Researcher: The target is a RimJ/RimL family protein N-acetyltransferase from Xanthomonadaceae: MDSTFVLETERLSLHRLDDTSDADRAFVYRLLNDEAFLRFIGDRGVHEPEQAGPYLRNGPMASYAANGFGLYRVDRKRDGVPVGMCGLVKRDALPGPDLGYALLPEHRNLGYVAEAGAAVLADAHARLGLDTVLAVVDTSNAASIRTLRALGYRWREDFRLPGEDTLLHLFAWTSESSEPDHETP

The starting minibinder is: MDIEEVVEKALKGSAEEFKDKIYGMWYFGKPKIANEVIDKLEKAIKKGEDKEALWKVVKELRKR

The predicted pose of the binder on its target:
Amino acid sequence: MDSTFVLETERLSLHRLDDTSDADRAFVYRLLNDEAFLRFIGDRGVHEPEQAGPYLRNGPMASYAANGFGLYRVDRKRDGVPVGMCGLVKRDALPGPDLGYALLPEHRNLGYVAEAGAAVLADAHARLGLDTVLAVVDTSNAASIRTLRALGYRWREDFRLPGEDTLLHLFAWTSESSEPDHETP
Amino acid sequence: MDIEEVVEKALKGSAEEFKDKIYGMWYFGKPKIANEVIDKLEKAIKKGEDKEALWKVVKELRKR
Repeated sequence: MDSTFVLETERLSLHRLDDTSDADRAFVYRLLNDEAFLRFIGDRGVHEPEQAGPYLRNGPMASYAANGFGLYRVDRKRDGVPVGMCGLVKRDALPGPDLGYALLPEHRNLGYVAEAGAAVLADAHARLGLDTVLAVVDTSNAASIRTLRALGYRWREDFRLPGEDTLLHLFAWTSESSEPDHETP
Repeated sequence: MDIEEVVEKALKGSAEEFKDKIYGMWYFGKPKIANEVIDKLEKAIKKGEDKEALWKVVKELRKR
């Protein structure tokens, strides 16, 4: 029985990450050093395999304990292969949780983020009582922007996180589609 | 956040607690602040503070 299970979709299952899992440590070591991850999400300090433990304990696992949500390992159901991460993050700088995601390069462009993201958003509303979930994305990340729009996100504003120079789009998803559209870039 | 306050706490406290704080800051959206804390802490240790355990953590956090 898999005690890490959180959610499933047609093709995917989402699981809590665990610092005692050799597979989880190897997975995050690889994902967090992917070129797109470093470019668009940032360096999380996992430059050597041993650093995966501190990352897992103080990132996703701390979030599960504090918030009841976090970034989950996304597995392909047919063979159990981890393809990426998807879930909610509560950043101090944002007024509410935001959707985060990243896929390994060989698993991109198969609709996995839209599929996993939709399930995470449905869970956010149903289990966590959230009416709004945010998202932030580098304004140059066209693929991510397309995915957010496919998930039903609407642009709110452009901004910068405290102490950072990168210009980001702030998007919001609402559990009800009655909110008027805002101007978008 | 007061970067000097975090540095001062790290100099007084456990090296593992400092490492935990940095990973949390990187994850929860404060990477530039975290890196500045690491930089300032490194300078404080070099000014003659005898903090072997903390120095090892600083080296670990900068490893590439």

All structures and outcomes here are computed predictions, not measurements.

What does Tyr23Met + Gly24Ala do to the binder?

Modeller: Computed binding goes down sharply. In helix 2, Tyr23 lies against the target's Gly45, Pro54, Tyr55 and Asn58 and hydrogen-bonds to the Gly45 backbone, while Gly24 only grazes Asn58. Methionine has neither ring nor hydroxyl, which may matter, but the mutant has no reliable pose to inspect.

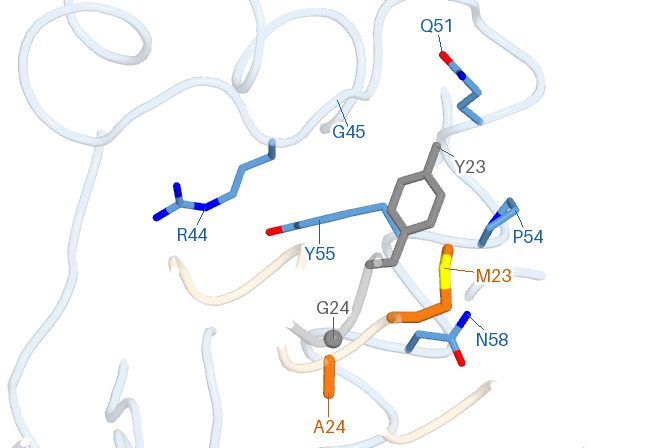
Tyr23Met + Gly24Ala near target Gly45, Pro54, Tyr55 and Asn58, with old side chains gray, new ones orange and target residues blue. Dashes in these pictures mark polar contacts in a single prediction; the text counts only contacts that most of the models share.

Researcher: And Tyr27Arg + Lys30His?

Modeller: That is predicted to be strongly deleterious, and its placement is uncertain. Tyr27, also in helix 2, rests on a largely nonpolar target patch of Tyr55, Gly59, Pro60 and Leu71, probably a poor home for a charge. In the following loop, histidine is unlikely to keep Lys30's salt bridge to target Asp92.

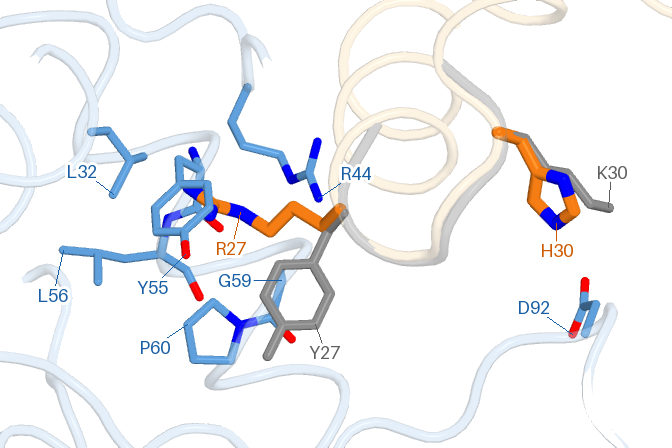
Tyr27Arg + Lys30His, laid onto the earlier design's pose, near target Tyr55, Pro60 and Asp92.

Researcher: How does Tyr27Ser + Pro31Asn fare?

Modeller: It underperforms badly in silico, with no dependable pose. Serine is presumably too small to cover Tyr27's patch. Pro31, which touches target Glu164 from the start of helix 3, is replaced too, so the cause is unresolved.

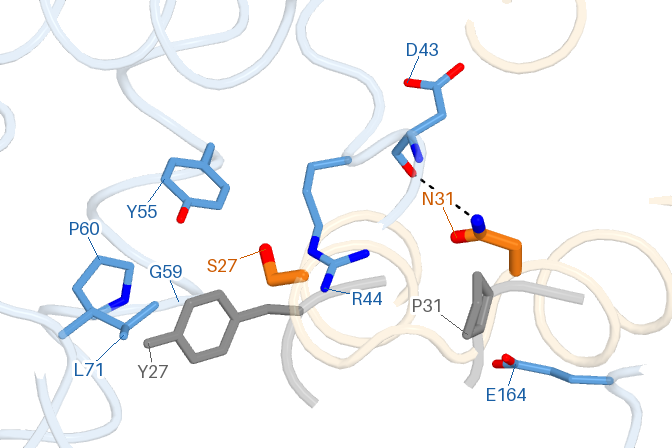
Tyr27Ser + Pro31Asn near target Tyr55, Leu71 and Glu164.

Researcher: What about Lys63Tyr + Arg64Gln, at the binder's tail?

Modeller: Computed binding falls steeply. Lys63 hydrogen-bonds through its backbone to target His47, which Arg64 just brushes. The mutant cannot be placed with confidence, and those contacts don't explain why. Losing positive charge near the target's acidic Glu48 is one possibility.

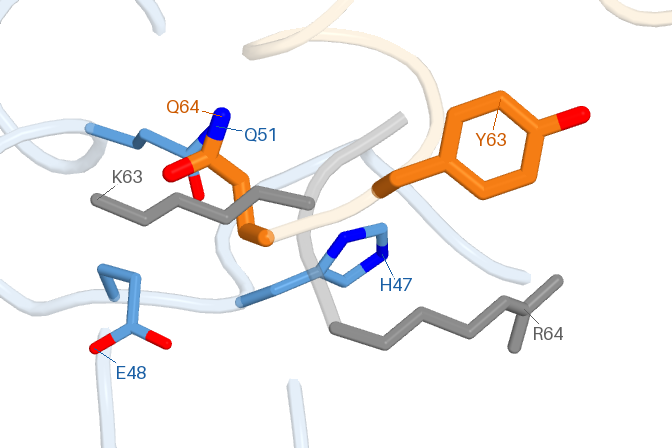
Lys63Tyr + Arg64Gln near target His47, Glu48 and Gln51.

Researcher: Phe28Trp + Lys63Trp?

Modeller: The pair is predicted to be highly deleterious, leaving no trustworthy pose. Phe28, in helix 2, sits against target Ser63, where a larger ring may not fit. The tail also loses its lysine, so either change could be responsible.

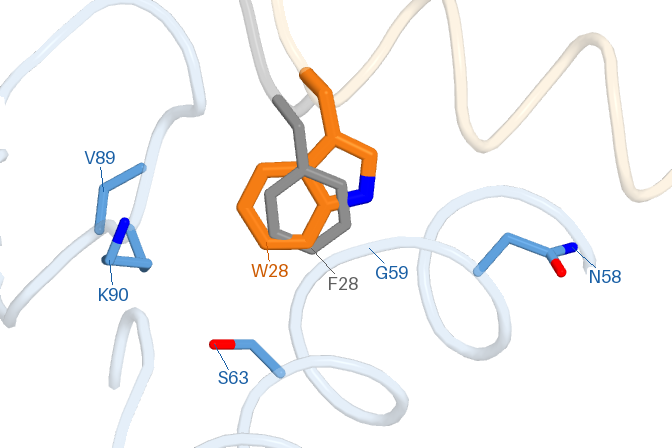
Phe28Trp near target Gly59, Ser63 and Val89.

Researcher: What happens with Tyr27Asn + Lys63Arg?

Modeller: It greatly underperforms the running best in silico, and no clear binding mode emerges. Arginine preserves the tail's charge, so suspicion falls on the small, polar asparagine facing target Pro60 and Leu71, though that is an inference.

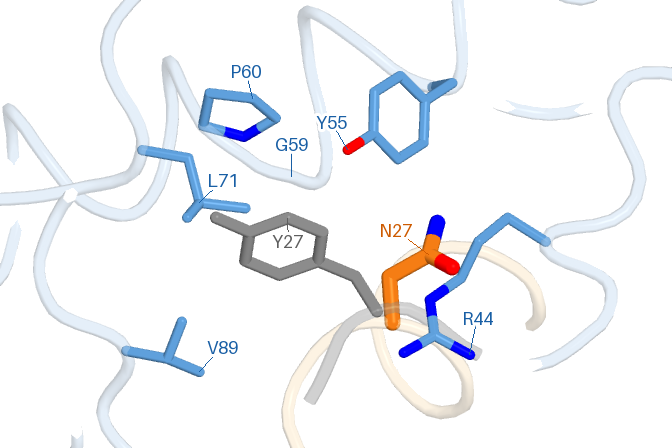
Tyr27Asn near target Tyr55, Pro60 and Leu71.

Researcher: And Lys30Tyr + Ile33Met?

Modeller: Computed binding goes up, and this becomes the running best. Position 30 gives up its salt bridge to target Asp92, and the tyrosine lies against Leu161, Pro162 and Glu164 instead. In helix 3, Ile33 had no stable contact, whereas Met33 touches target Gly163 and makes a backbone hydrogen bond to Glu164. A ring and a flexible nonpolar chain plausibly suit this loop, though their contributions can't be separated.

Elsewhere, Tyr23 leaves target Gly45 and hydrogen-bonds to Gln51, Phe28 moves from target Ser63 to Val89, and Lys19 reaches target Pro54.

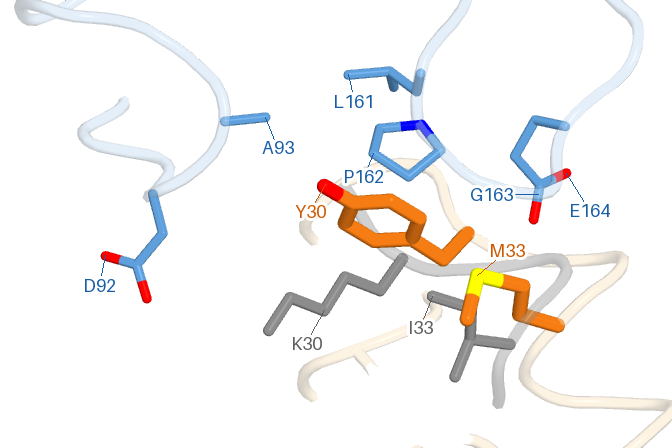
Lys30Tyr + Ile33Met near target Asp92 and Leu161 to Glu164.

Researcher: On that new background, what does Lys32Trp + Met33Phe do?

Modeller: It is predicted to be severely deleterious. In helix 3, Lys32 makes a salt bridge to target Asp165 and a backbone hydrogen bond to Glu164; tryptophan merely leans on Glu164. Phe33 holds none of methionine's contacts, Tyr30 loses target Leu161 and Glu164, and Lys19 loses Pro54. This acidic loop seems to prefer charge and flexibility here to bulky rings.

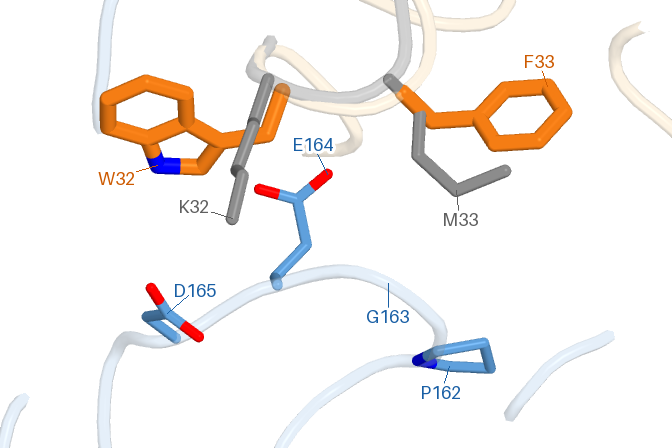
Lys32Trp + Met33Phe beside target Pro162 to Asp165.

Researcher: How about Tyr27Trp + Lys63Arg?

Modeller: Computed binding drops a long way, with no credible pose. In the running best, Tyr27 covers its patch and makes a backbone hydrogen bond to target Arg44, while Lys63 also touches target Glu48. Tryptophan is aromatic too, so the patch may need tyrosine's particular shape. However, Lys63Arg never appears alone and could contribute.

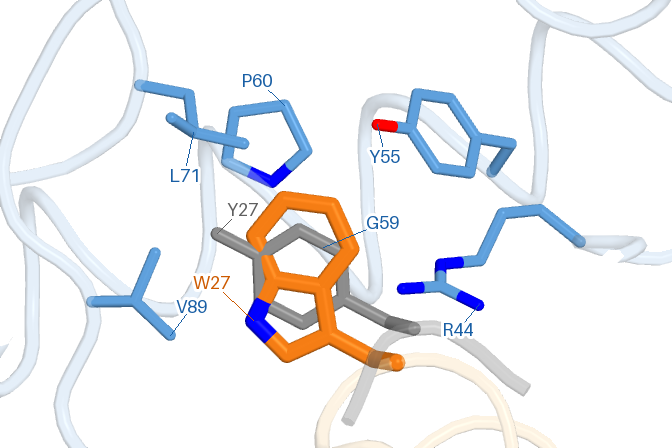
Tyr27Trp near target Arg44, Tyr55, Pro60 and Leu71.

Researcher: Tyr23Leu + Met33Leu?

Modeller: This mutant underperforms heavily in silico and has no settled placement. Leucine cannot supply Tyr23's hydrogen bond to target Gln51 or its flat face against Pro54 and Tyr55. At position 33, a branched chain may fit target Gly163 less well than methionine.

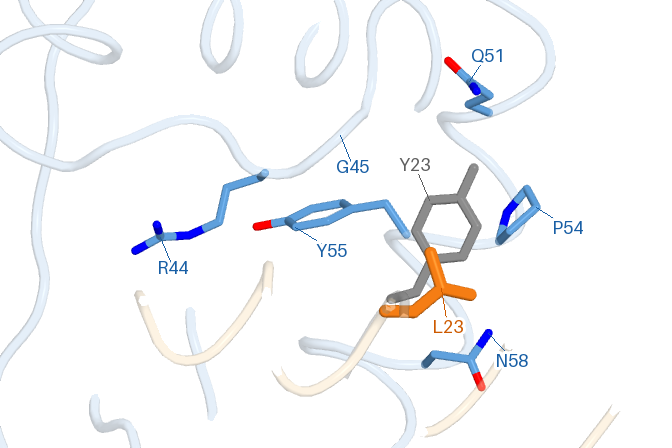
Tyr23Leu near target Gln51, Pro54, Tyr55 and Asn58.

Researcher: What comes of Met33Phe + Leu61Phe?

Modeller: Computed binding goes down drastically, and the pose is unreliable. Leu61, in helix 4, hardly reaches target Gln51, so its contacts explain little. Met33 sits on target Gly163, and both mutants with phenylalanine there fare poorly, suggesting that a rigid ring fits badly.

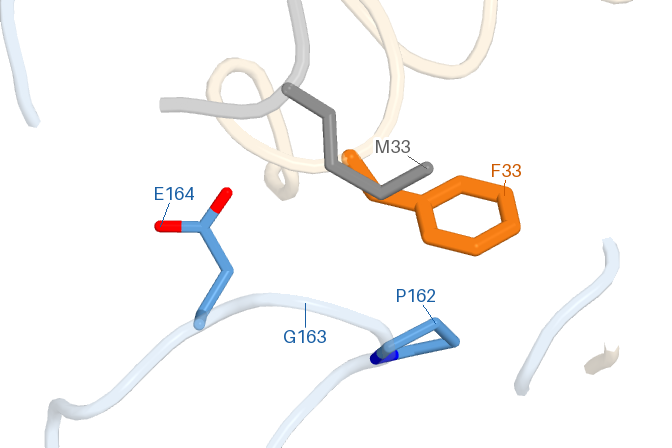
Met33Phe near target Pro162, Gly163 and Glu164.

Researcher: And Tyr30Asn + Ala53Ser?

Modeller: They are predicted to be very deleterious, with no convincing pose. Ala53, in helix 4, has no lasting target contact. The likelier cause is that asparagine lacks the broad surface Tyr30 lays against target Leu161, Pro162 and Glu164.

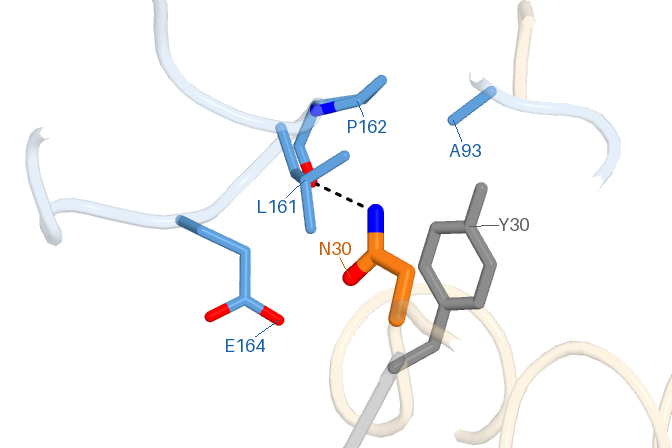
Tyr30Asn near target Leu161, Pro162 and Glu164.

Researcher: What does Gly24Ser + Pro31Thr do?

Modeller: It outperforms the running best in silico and takes its place. Ser24, like glycine, only skims target Asn58. Pro31 simply touched target Glu164, whereas Thr31 makes a backbone hydrogen bond to it. Threonine has the amide hydrogen that proline lacks, which could explain the gain, though serine may contribute. Tyr30 meanwhile loses target Leu161 and Glu164 but keeps Pro162.

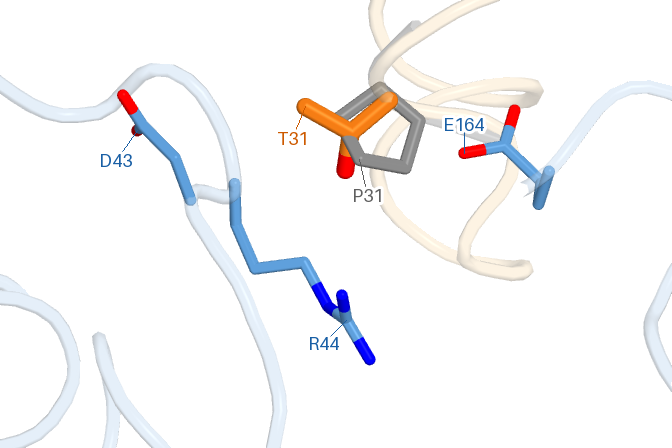
Pro31Thr near target Asp43, Arg44 and Glu164.

Researcher: From there, Ile3Val + Tyr23Trp?

Modeller: Computed binding goes down. Position 3, in helix 1, has no steady target contact either way. Trp23 keeps tyrosine's neighbours and adds target Gly45 and Val46, but loses the hydrogen bond to Gln51. Met33 gains target Pro162, while Glu60, in helix 4, loses its backbone bond to Gln51, and Lys63 lets go of His47 and Glu48. The extra packing apparently doesn't repay those losses.

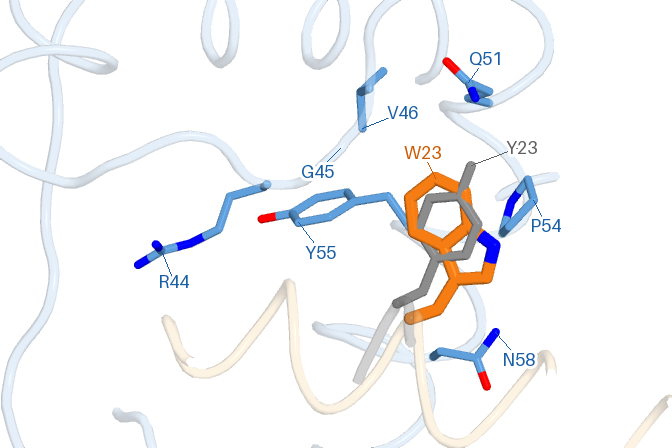
Tyr23Trp near target Gly45, Val46, Gln51 and Tyr55.

Researcher: And Phe28Leu + Val57Ala?

Modeller: That is predicted to be deleterious. Phe28 now rests on target Val89 and Arg91, with a backbone hydrogen bond to Arg91. Leucine retains Arg91 but misses Val89, perhaps through shorter reach. Tyr30 loses target Pro162 as Met33 gains it, and Glu60 loses its bond to target Gln51. Position 57 has no steady target contact, though shrinking it might loosen helix 4.

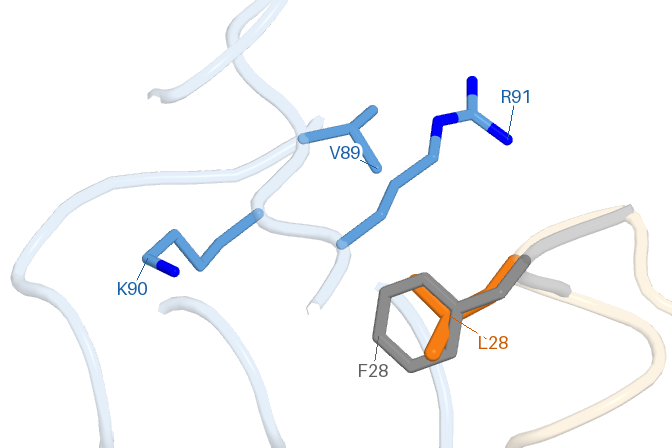
Phe28Leu near target Val89, Lys90 and Arg91.

Researcher: Which design is best overall?

Modeller: The one carrying Gly24Ser + Lys30Tyr + Pro31Thr + Ile33Met. It far outperforms the start in silico, with a confidently predicted interface.

Its sequence is: MDIEEVVEKALKGSAEEFKDKIYSMWYFGYTKMANEVIDKLEKAIKKGEDKEALWKVVKELRKR

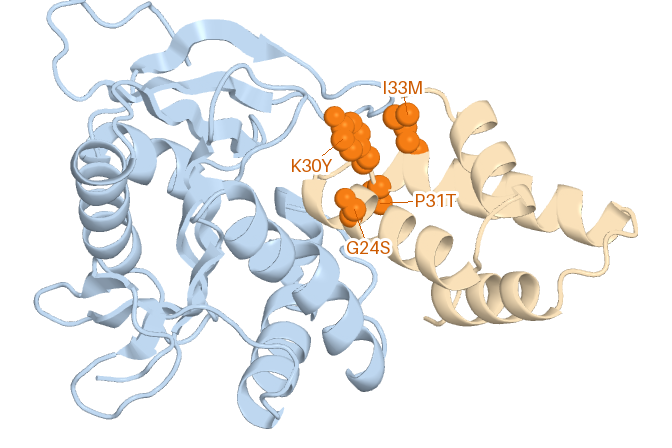
The final complex, with the target pale blue, the binder pale orange and side chains that differ from the start as orange spheres.

Researcher: So what does this target want from a binder?

Modeller: The predictions favor an aromatic face on helix 2: Tyr23 against target Gln51, Pro54 and Tyr55, Tyr27 over Pro60 and Leu71, and Phe28 reaching Val89. Beside these, the binder's Asp20 hydrogen-bonds to target Asn58, and Trp26 lies on Arg44 and Gly45, though neither is varied.

At the target's loop from Pro162 to Asp165, they favor a ring at binder position 30, backbone hydrogen bonds to Glu164 from positions 31 to 33, a positive Lys32 and a flexible Met33. At the tail, they favor keeping Lys63, which in the final model meets target His47 and Glu48 and forms a salt bridge with Glu50.

They argue against shrinking or enlarging the rings at 23, 27 and 28, putting a charge at 27, or placing bulky aromatics at 32, 33 or 63. Every change comes paired with another, so each single-position preference remains an inference.